Reading a nanobody interface, swap by swap

The target is nucleoid-associated protein EG19_04065 from Thermoanaerobaculum: MKIQELLRQAQKAQESLQQQLSQLEVEGRAGGGLVVVRLNGLKELKGVSFEPSALTEADAELLAEMVKVAWEEAAREADAKAKGLLASMGLPGGLF

The starting binder is a nanobody: QVQLQESGGGLVQTGGSLRLSCKASGRTLSDFLVAWSRQAPGKQREFVASIRWSNGSTYYSGSVKGRFTVSRDNAKETVYLQMNDLKPEDSAVYYCAAQNLRPSWGSDYSRLYWGRGTQVTVSS

In silico complex, binder last:
């Protein structure tokens, strides 16, 4: 098998993985839902939502901490979904 | 490590009241935001109410504000949800969650702990 064909197949697999990851959606929550952060599977930020009471009654320090925590939860979920996607593409889950 | 135990759920008539409890064990809640969420069959889990342990600040969803009250008992490491004027649409499994807003440096990546849930059923 030619080395150039192996490189072409690897590039196509990488592009397919990135496209599928970009279509995965995950969310993380802080305060049971006071703040919700949404990412895609590439951990690109898709949105941040607030319960109205968080905006009127929480101070800026608390809101900032809740966004950070919600983002971290969403990022862990993105990693978990990426691992499952790799397995479904024929890559062993044990490569994690 | 935090373990959460909900209690106080049950069957109640429309217009009635229930008080849910969420008892925490394992570590103190001083840096935590403790929240109640609920999930009805076929629906997404939704925010109900929360309390910031350090200063007692409370937050409510619009659907329960004025009817529900969240509170805490520092000595018992317990959070309560007093639910008044209950409606059939309040029927759900109610979950307690505790979220560490300031995790310690280093190794503990878990910031969120969930209880097992308690069923609330409001009959018409």
């Amino acid at each position: 098998m030619k080395i150039q064909e192996l490189l072409r197949q690897a590039q196509k697999a990488q592009e397919s993985l990135q496209q599928q990851l970009s279509q995965l959606e995950v969310e993380g929550r802080a305060g049971g839902g006071l703040v919700v952060v949404r990412l895609n599977g590439l951990k690109e930020l898709k949105g941040v939502s607030f319960e109205p009471s968080a905006l009127t009654e929480a101070d800026a320090e608390l809101l900032a901490e809740m966004v950070k925590v919600a983002w971290e939860e969403a990022a862990r979920e993105a990693d978990a979904k990426a691992k499952g996607l790799l397995a479904s593409m024929g890559l062993p889950g044990g490569l994690f | 490590q935090v373990q959460l135990q909900e209690s106080g759920g049950g069957l109640v008539q429309t217009g009635g009241s229930l008080r849910l409890s969420c008892k925490a064990s394992g570590r103190t809640l001083s840096d935590f935001l403790v929240a109640w969420s609920r999930q009805a069959p076929g629906k997404q889990r939704e925010f109900v109410a929360s309390i910031r342990w350090s200063n007692g600040s409370t937050y409510y969803s619009g659907s329960v504000k004025g009817r529900f009250t969240v509170s805490r008992d520092n000595a018992k490491e317990t959070v309560y949800l007093q639910m008044n004027d209950l409606k059939p649409e309040d029927s759900a499994v109610y979950y307690c969650a505790a979220q560490n807003l300031r995790p310690s440096w280093g190794s503990d990546y878990s910031r969120l702990y969930w209880g097992r849930g308690t069923q609330v059923t409001v009959s018409s």

The target's site includes a glycine-rich turn, Gly31 to Gly33, the neighbouring Leu34, and helical stretches running from Ser53 to Arg76. Every swap is in the binder, and numbering is sequential along each chain, without antibody conventions. All structures and outcomes here are computed, and none has been tested experimentally. The starting nanobody, our first working design, cannot be reliably placed on the target.

1. R111M replaces an arginine in CDR3, the third binding loop, whose partners are still unknown. Is it an upgrade for predicted binding? Prediction: no, it's a sideways move. Trading the charge for methionine leaves the pose uncertain, and the working design stays.

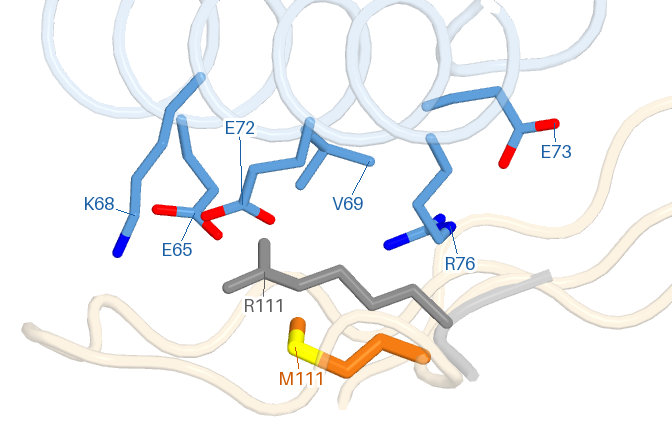
R111M near target Glu72 and Arg76, with the old side chain gray, the new one orange and target residues blue. Dashes in these pictures mark polar contacts in a single prediction; the text counts only contacts that most of the models share.

2. L101N makes a greasy CDR3 residue polar, again with no known contacts. Does it compromise predicted binding? Prediction: yes, it does. Neither version settles into a dependable pose, so contacts cannot explain the loss. Leu101 stays.

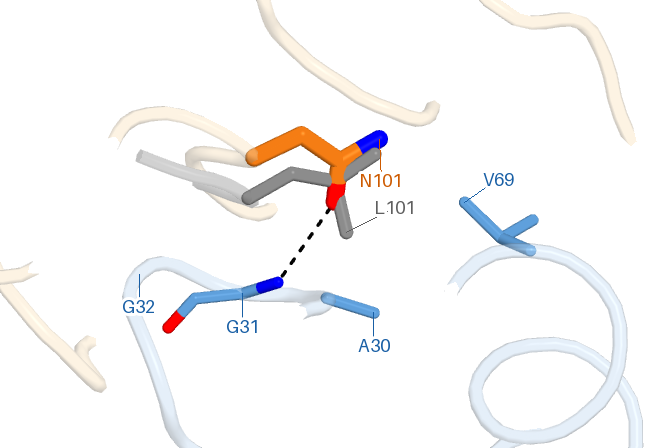
L101N, with the designs superimposed, near target Gly31 and Val69.

3. Q99F/L112N changes two CDR3 residues with no established partners. Does the pair reduce predicted binding? Prediction: yes, it reduces it. The pose remains unresolved and the blame cannot be divided, so both swaps are dropped.

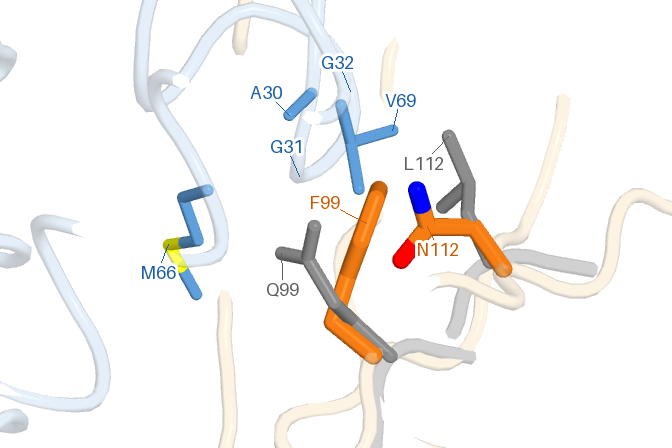
Q99F/L112N, with the designs superimposed, near target Gly31, Met66 and Val69.

4. Y59F removes a hydroxyl from CDR2's Tyr59, also unplaced so far. Does it weaken predicted binding? Prediction: no, it strengthens it. A pose emerges, with Phe59 against target Leu34, Glu57, Ala58 and Leu62. This largely nonpolar patch probably suits a bare ring better than a hydroxyl that must shed water. Y59F joins the working design.

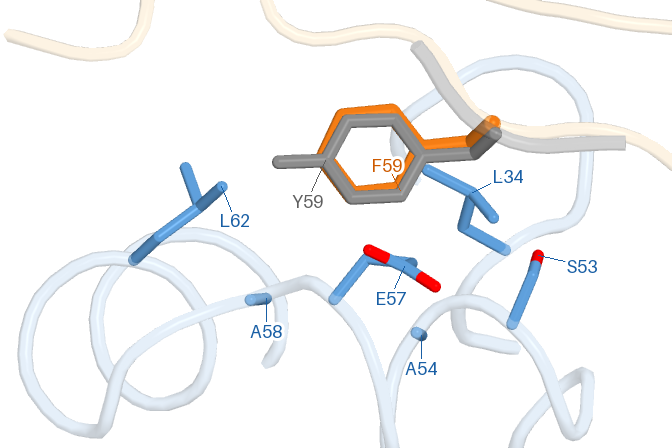
Y59F among target Leu34, Glu57, Ala58 and Leu62.

5. T58N alters the adjacent threonine, which only grazes target Glu57. Is it an upgrade in modelled binding? Prediction: no, it's a sideways move. Asparagine makes the same faint contact, suggesting a peripheral position. Thr58 stays.

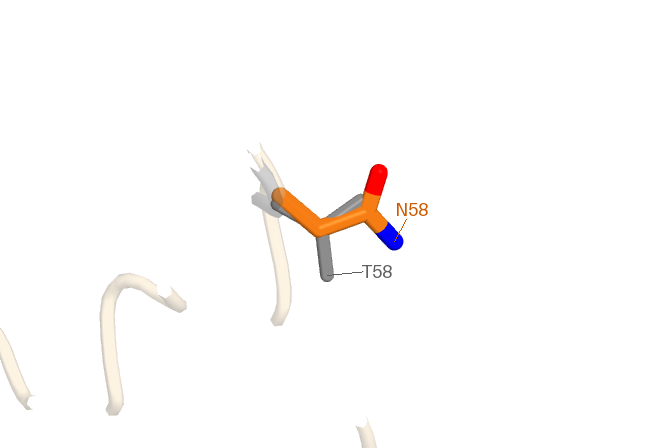
T58N, with no target residue near enough to draw.

6. F59Y/R111A restores the hydroxyl at the Leu34 and Leu62 patch and removes Arg111's salt bridge to target Glu72. Does it compromise predicted binding? Prediction: yes, severely. The binder loses its defined pose, and the pair is discarded. Round 4 makes the hydroxyl a likely culprit, though the missing bridge may contribute.

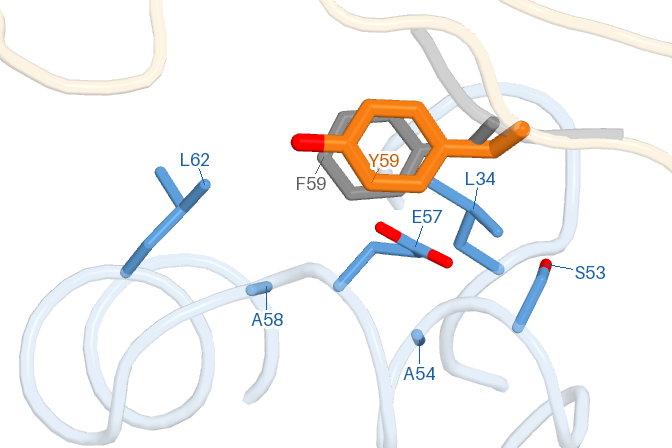
F59Y beside target Leu34, Ala58 and Leu62.

7. F59I puts a branched side chain where the ring meets target Leu34, Glu57, Ala58 and Leu62. Does it reduce predicted binding? Prediction: yes, it reduces it. Isoleucine reaches target Ser53 but loses Leu62, and new polar contacts elsewhere do not compensate. The patch seems to need the ring's breadth as well as its greasiness, so Phe59 stays.

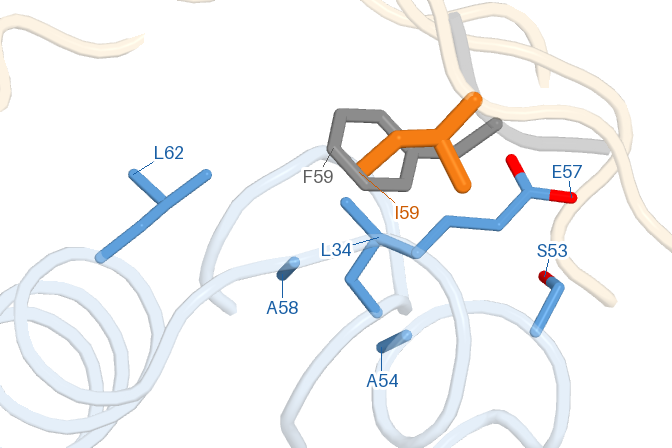
F59I beside target Leu34, Ser53 and Leu62.

8. S50D adds a charge in CDR2, where serine brushes target Gly31 and Leu34. Does it weaken predicted binding? Prediction: yes, greatly. No reliable pose survives, plausibly because a carboxylate would be buried there without a positive partner. The swap is dropped.

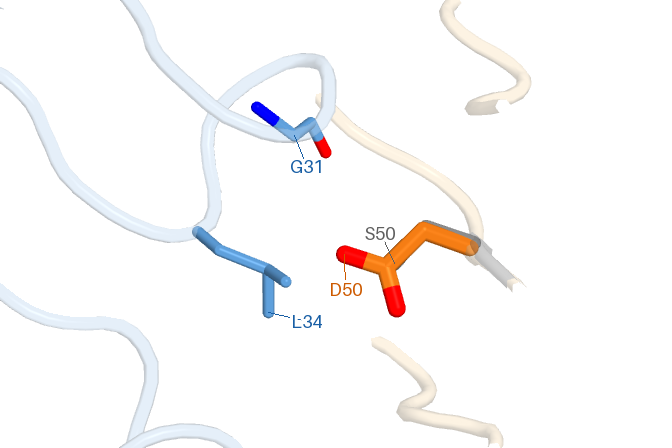
S50D, laid onto the earlier pose, near target Gly31 and Leu34.

9. R52V shortens a CDR2 arginine that rests against target Leu62. Is it an upgrade for predicted binding? Prediction: no, it's a sideways move. Valine hardly reaches Leu62, while binder Phe59 gains target Ala54. Arginine's contact appears dispensable, but the working design is unchanged.

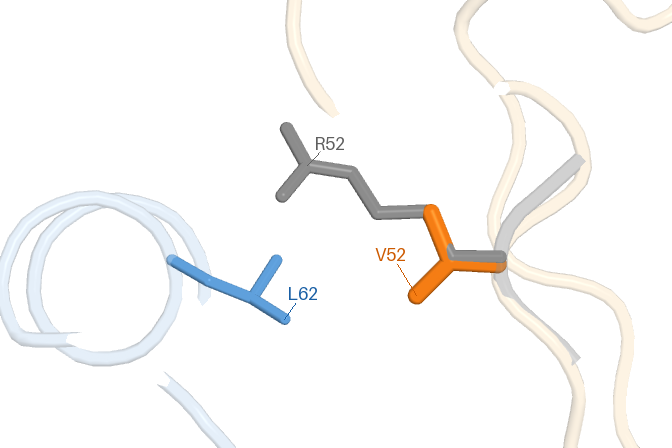
R52V beside target Leu62.

10. S110G/L112P reworks CDR3, where Ser110 has no lasting partner and Leu112 leans on target Glu73. Does it compromise predicted binding? Prediction: no, it's an improvement. Gly110's backbone hydrogen-bonds to target Arg76, and Pro112 keeps Glu73. Binder Tyr109 gains a hydrogen bond to target Glu65 and contact with Val69 and Glu72. Flexible glycine and rigid proline may together fit the loop to the helix, though neither is tested alone. Both are carried forward.

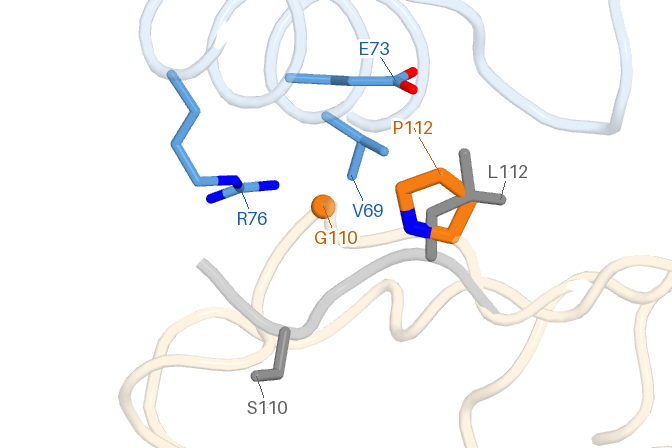
S110G/L112P, with the designs superimposed, near target Val69, Glu73 and Arg76.

11. R111S removes an arginine that now lies against target Arg76, positive beside positive. Does it reduce predicted binding? Prediction: no, binding holds. Serine scarcely meets Arg76, and other contacts come and go. Any relief from repulsion may be offset by lost packing. Arg111 stays.

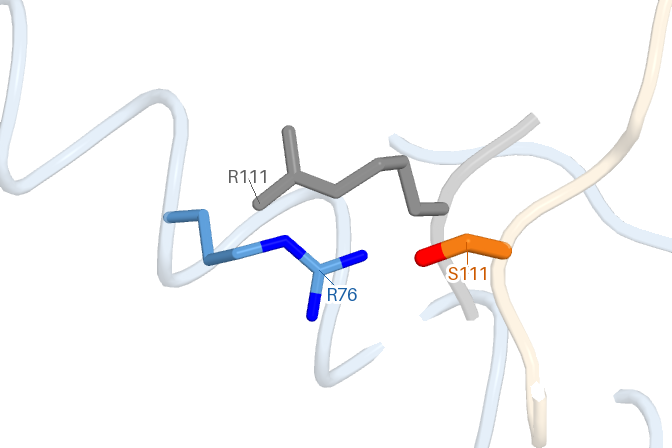
R111S beside target Arg76.

12. R102H/R111F replaces two CDR3 arginines, one skimming target Glu65 and the other against Arg76. Does it weaken predicted binding? Prediction: no, binding looks unaffected. Neither newcomer holds a steady contact, suggesting that these side chains contribute little. The pair is not adopted.

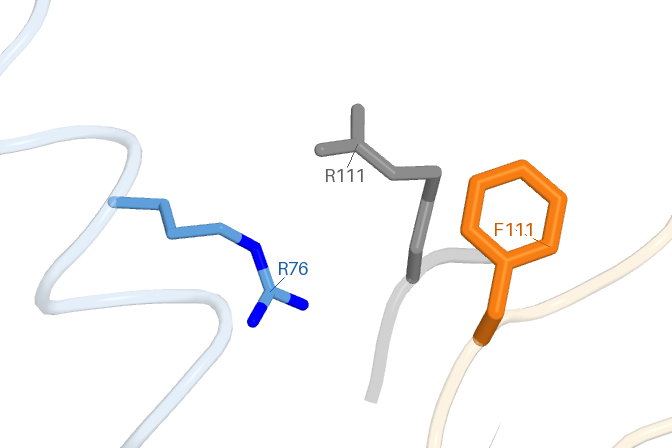
R111F near target Arg76.

13. L33Y enlarges a CDR1 leucine that touches target Gly31 and Met66. Is it an upgrade for predicted binding? Prediction: no, it's a downgrade. Tyrosine keeps both partners, but binder Ala35 loses target Gly31, and Tyr109 loses Glu72 and its backbone bond to Arg76. Although binder Leu101 gains contacts, the bulkier ring may unseat its surroundings. Leu33 stays.

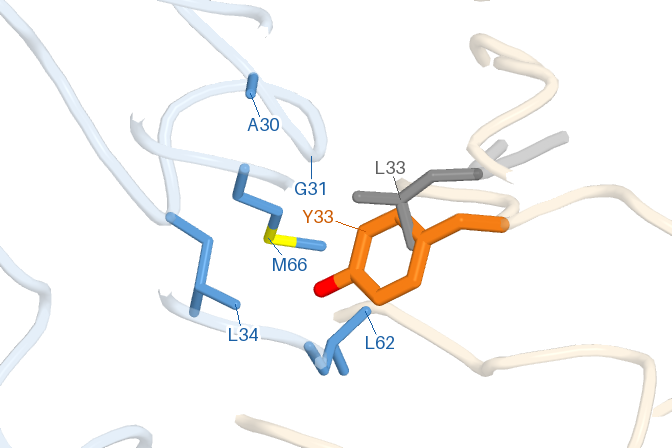
L33Y beside target Gly31, Leu62 and Met66.

14. F59M/G110S replaces the ring on the Leu34 and Leu62 patch and the glycine bonded to target Arg76. Does it compromise predicted binding? Prediction: yes, heavily. Met59 picks up target Ala54 but loses Glu57 and Leu62, while Ser110 trades the Arg76 bond for contact with Val69. Binder Gln99 and Tyr109 also lose hydrogen bonds. Either swap could be responsible, and both are dropped.

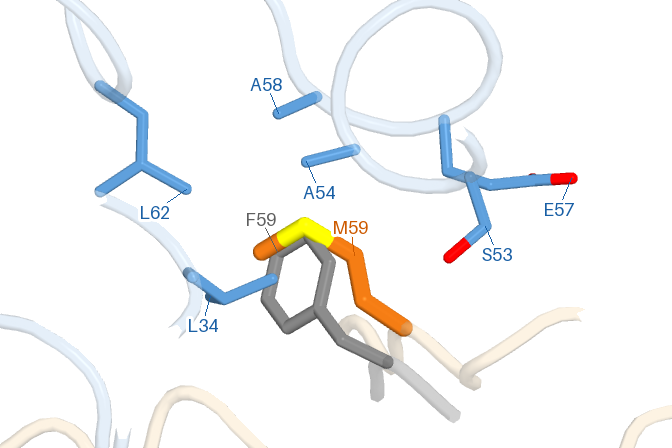
F59M among target Leu34, Ala54, Ala58 and Leu62.

15. L33M/Y109K changes the leucine on target Gly31 and Met66, and the tyrosine that contacts target Glu65, Lys68, Val69, Glu72 and Arg76. Does it reduce predicted binding? Prediction: no, binding holds. Met33 keeps Gly31 and exchanges Met66 for Leu34 and Leu62. Lys109 retains only the backbone bond to Arg76, which may matter more than the ring, unless methionine masks a loss. The working design stands.

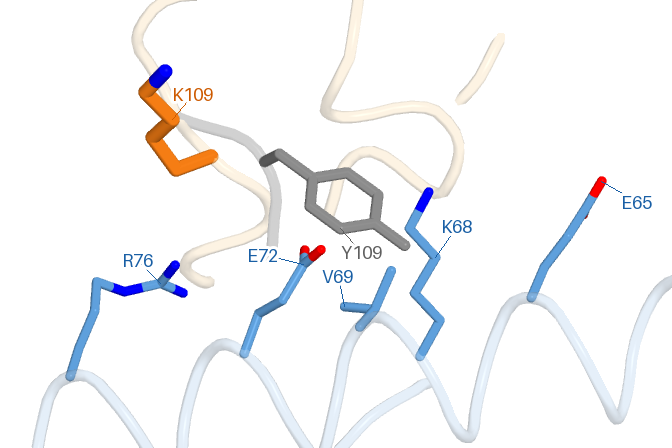
Y109K facing target Glu65, Val69, Glu72 and Arg76.

16. S50T/S104G adds a methyl group to the serine brushing target Gly31 and Leu34, and trims a CDR3 serine with no regular partner. Does it weaken predicted binding? Prediction: no, it strengthens it. Thr50 hydrogen-bonds to Gly31's backbone and fits against Gly31 and Leu34, although binder Tyr109 loses its bond to target Glu65. Gly104 makes no steady contact. Threonine's snug fit is the likelier cause, but glycine could help the loop bend. Both are carried forward.

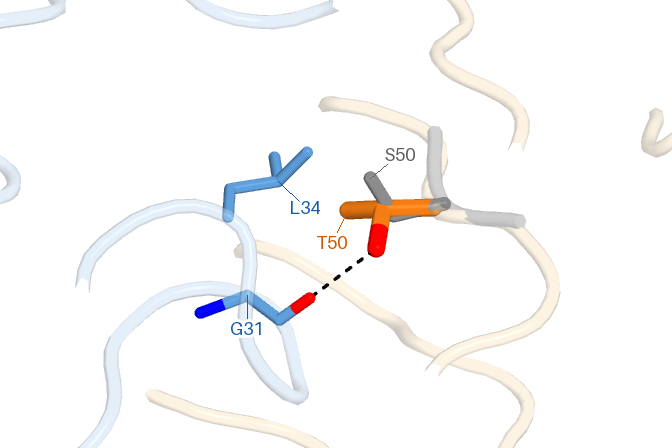
S50T beside target Gly31 and Leu34.

17. G110P stiffens a position that now only skims target Val69, Glu72, Glu73 and Arg76. Is it an upgrade for predicted binding? Prediction: no, it's a sideways move. Proline sits more firmly against those residues, but binder Pro112 loses Glu73, perhaps cancelling the gain. Glycine's flexibility seems inessential here, yet Gly110 stays.

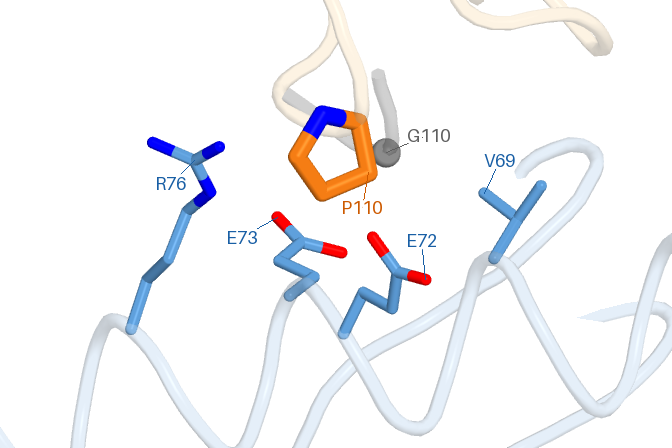
G110P facing target Val69, Glu72, Glu73 and Arg76.

18. L33R/R111F puts a charge where leucine meets target Gly31 and Met66, and a ring where arginine grazes target Arg76. Does it compromise predicted binding? Prediction: yes, drastically. The pose becomes uncertain, and the pair is discarded. Phe111 was tolerated in round 12, so suspicion falls on Arg33's charge in nonpolar surroundings, though this round does not isolate it.

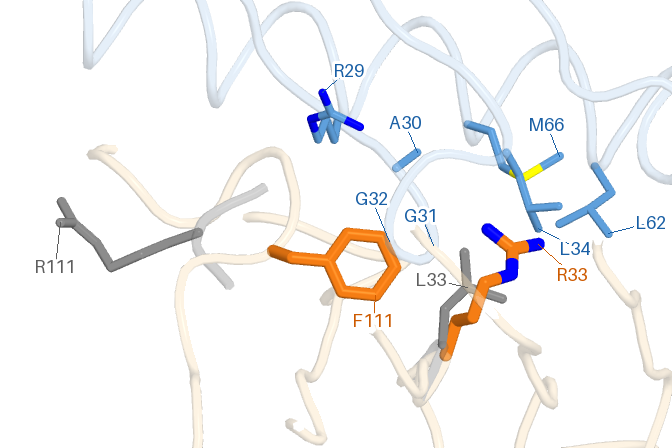
L33R/R111F, laid onto the earlier pose, near target Gly31, Leu34 and Met66.

The best design comes from round 16 and carries S50T/Y59F/S104G/S110G/L112P: QVQLQESGGGLVQTGGSLRLSCKASGRTLSDFLVAWSRQAPGKQREFVATIRWSNGSTFYSGSVKGRFTVSRDNAKETVYLQMNDLKPEDSAVYYCAAQNLRPGWGSDYGRPYWGRGTQVTVSS

Its predicted binding is far better than the start's, with moderate confidence in the interface.

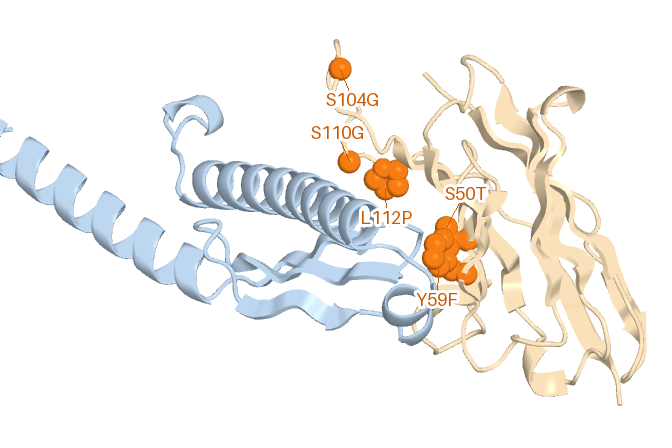
The final complex, with the target pale blue, the binder pale orange and side chains changed from the start as orange spheres.

So what does this target want? Above all, the predictions favor phenylalanine at binder position 59, spanning target Leu34, Ala58 and Leu62. Tyrosine and isoleucine fare worse there, as does methionine in the one pair tried.

Around the target's glycine turn, they favor a close, uncharged fit. That means threonine at binder position 50 and leucine, or perhaps methionine, at 33. Binder Ala35 and framework Phe47 also lie against the turn, and Gln99 hydrogen-bonds to the backbone of target Arg29 and Gly31.

Along the helix, they favor a CDR3 with glycine or proline at 110 and proline at 112, where the backbones of binder Ser107 and Tyr109 bond to target Arg76. Binder positions 52, 58, 102 and 111 look more forgiving. The changes to avoid are aspartate at 50, tyrosine and probably arginine at 33, and any of the tested departures from the bare ring at 59.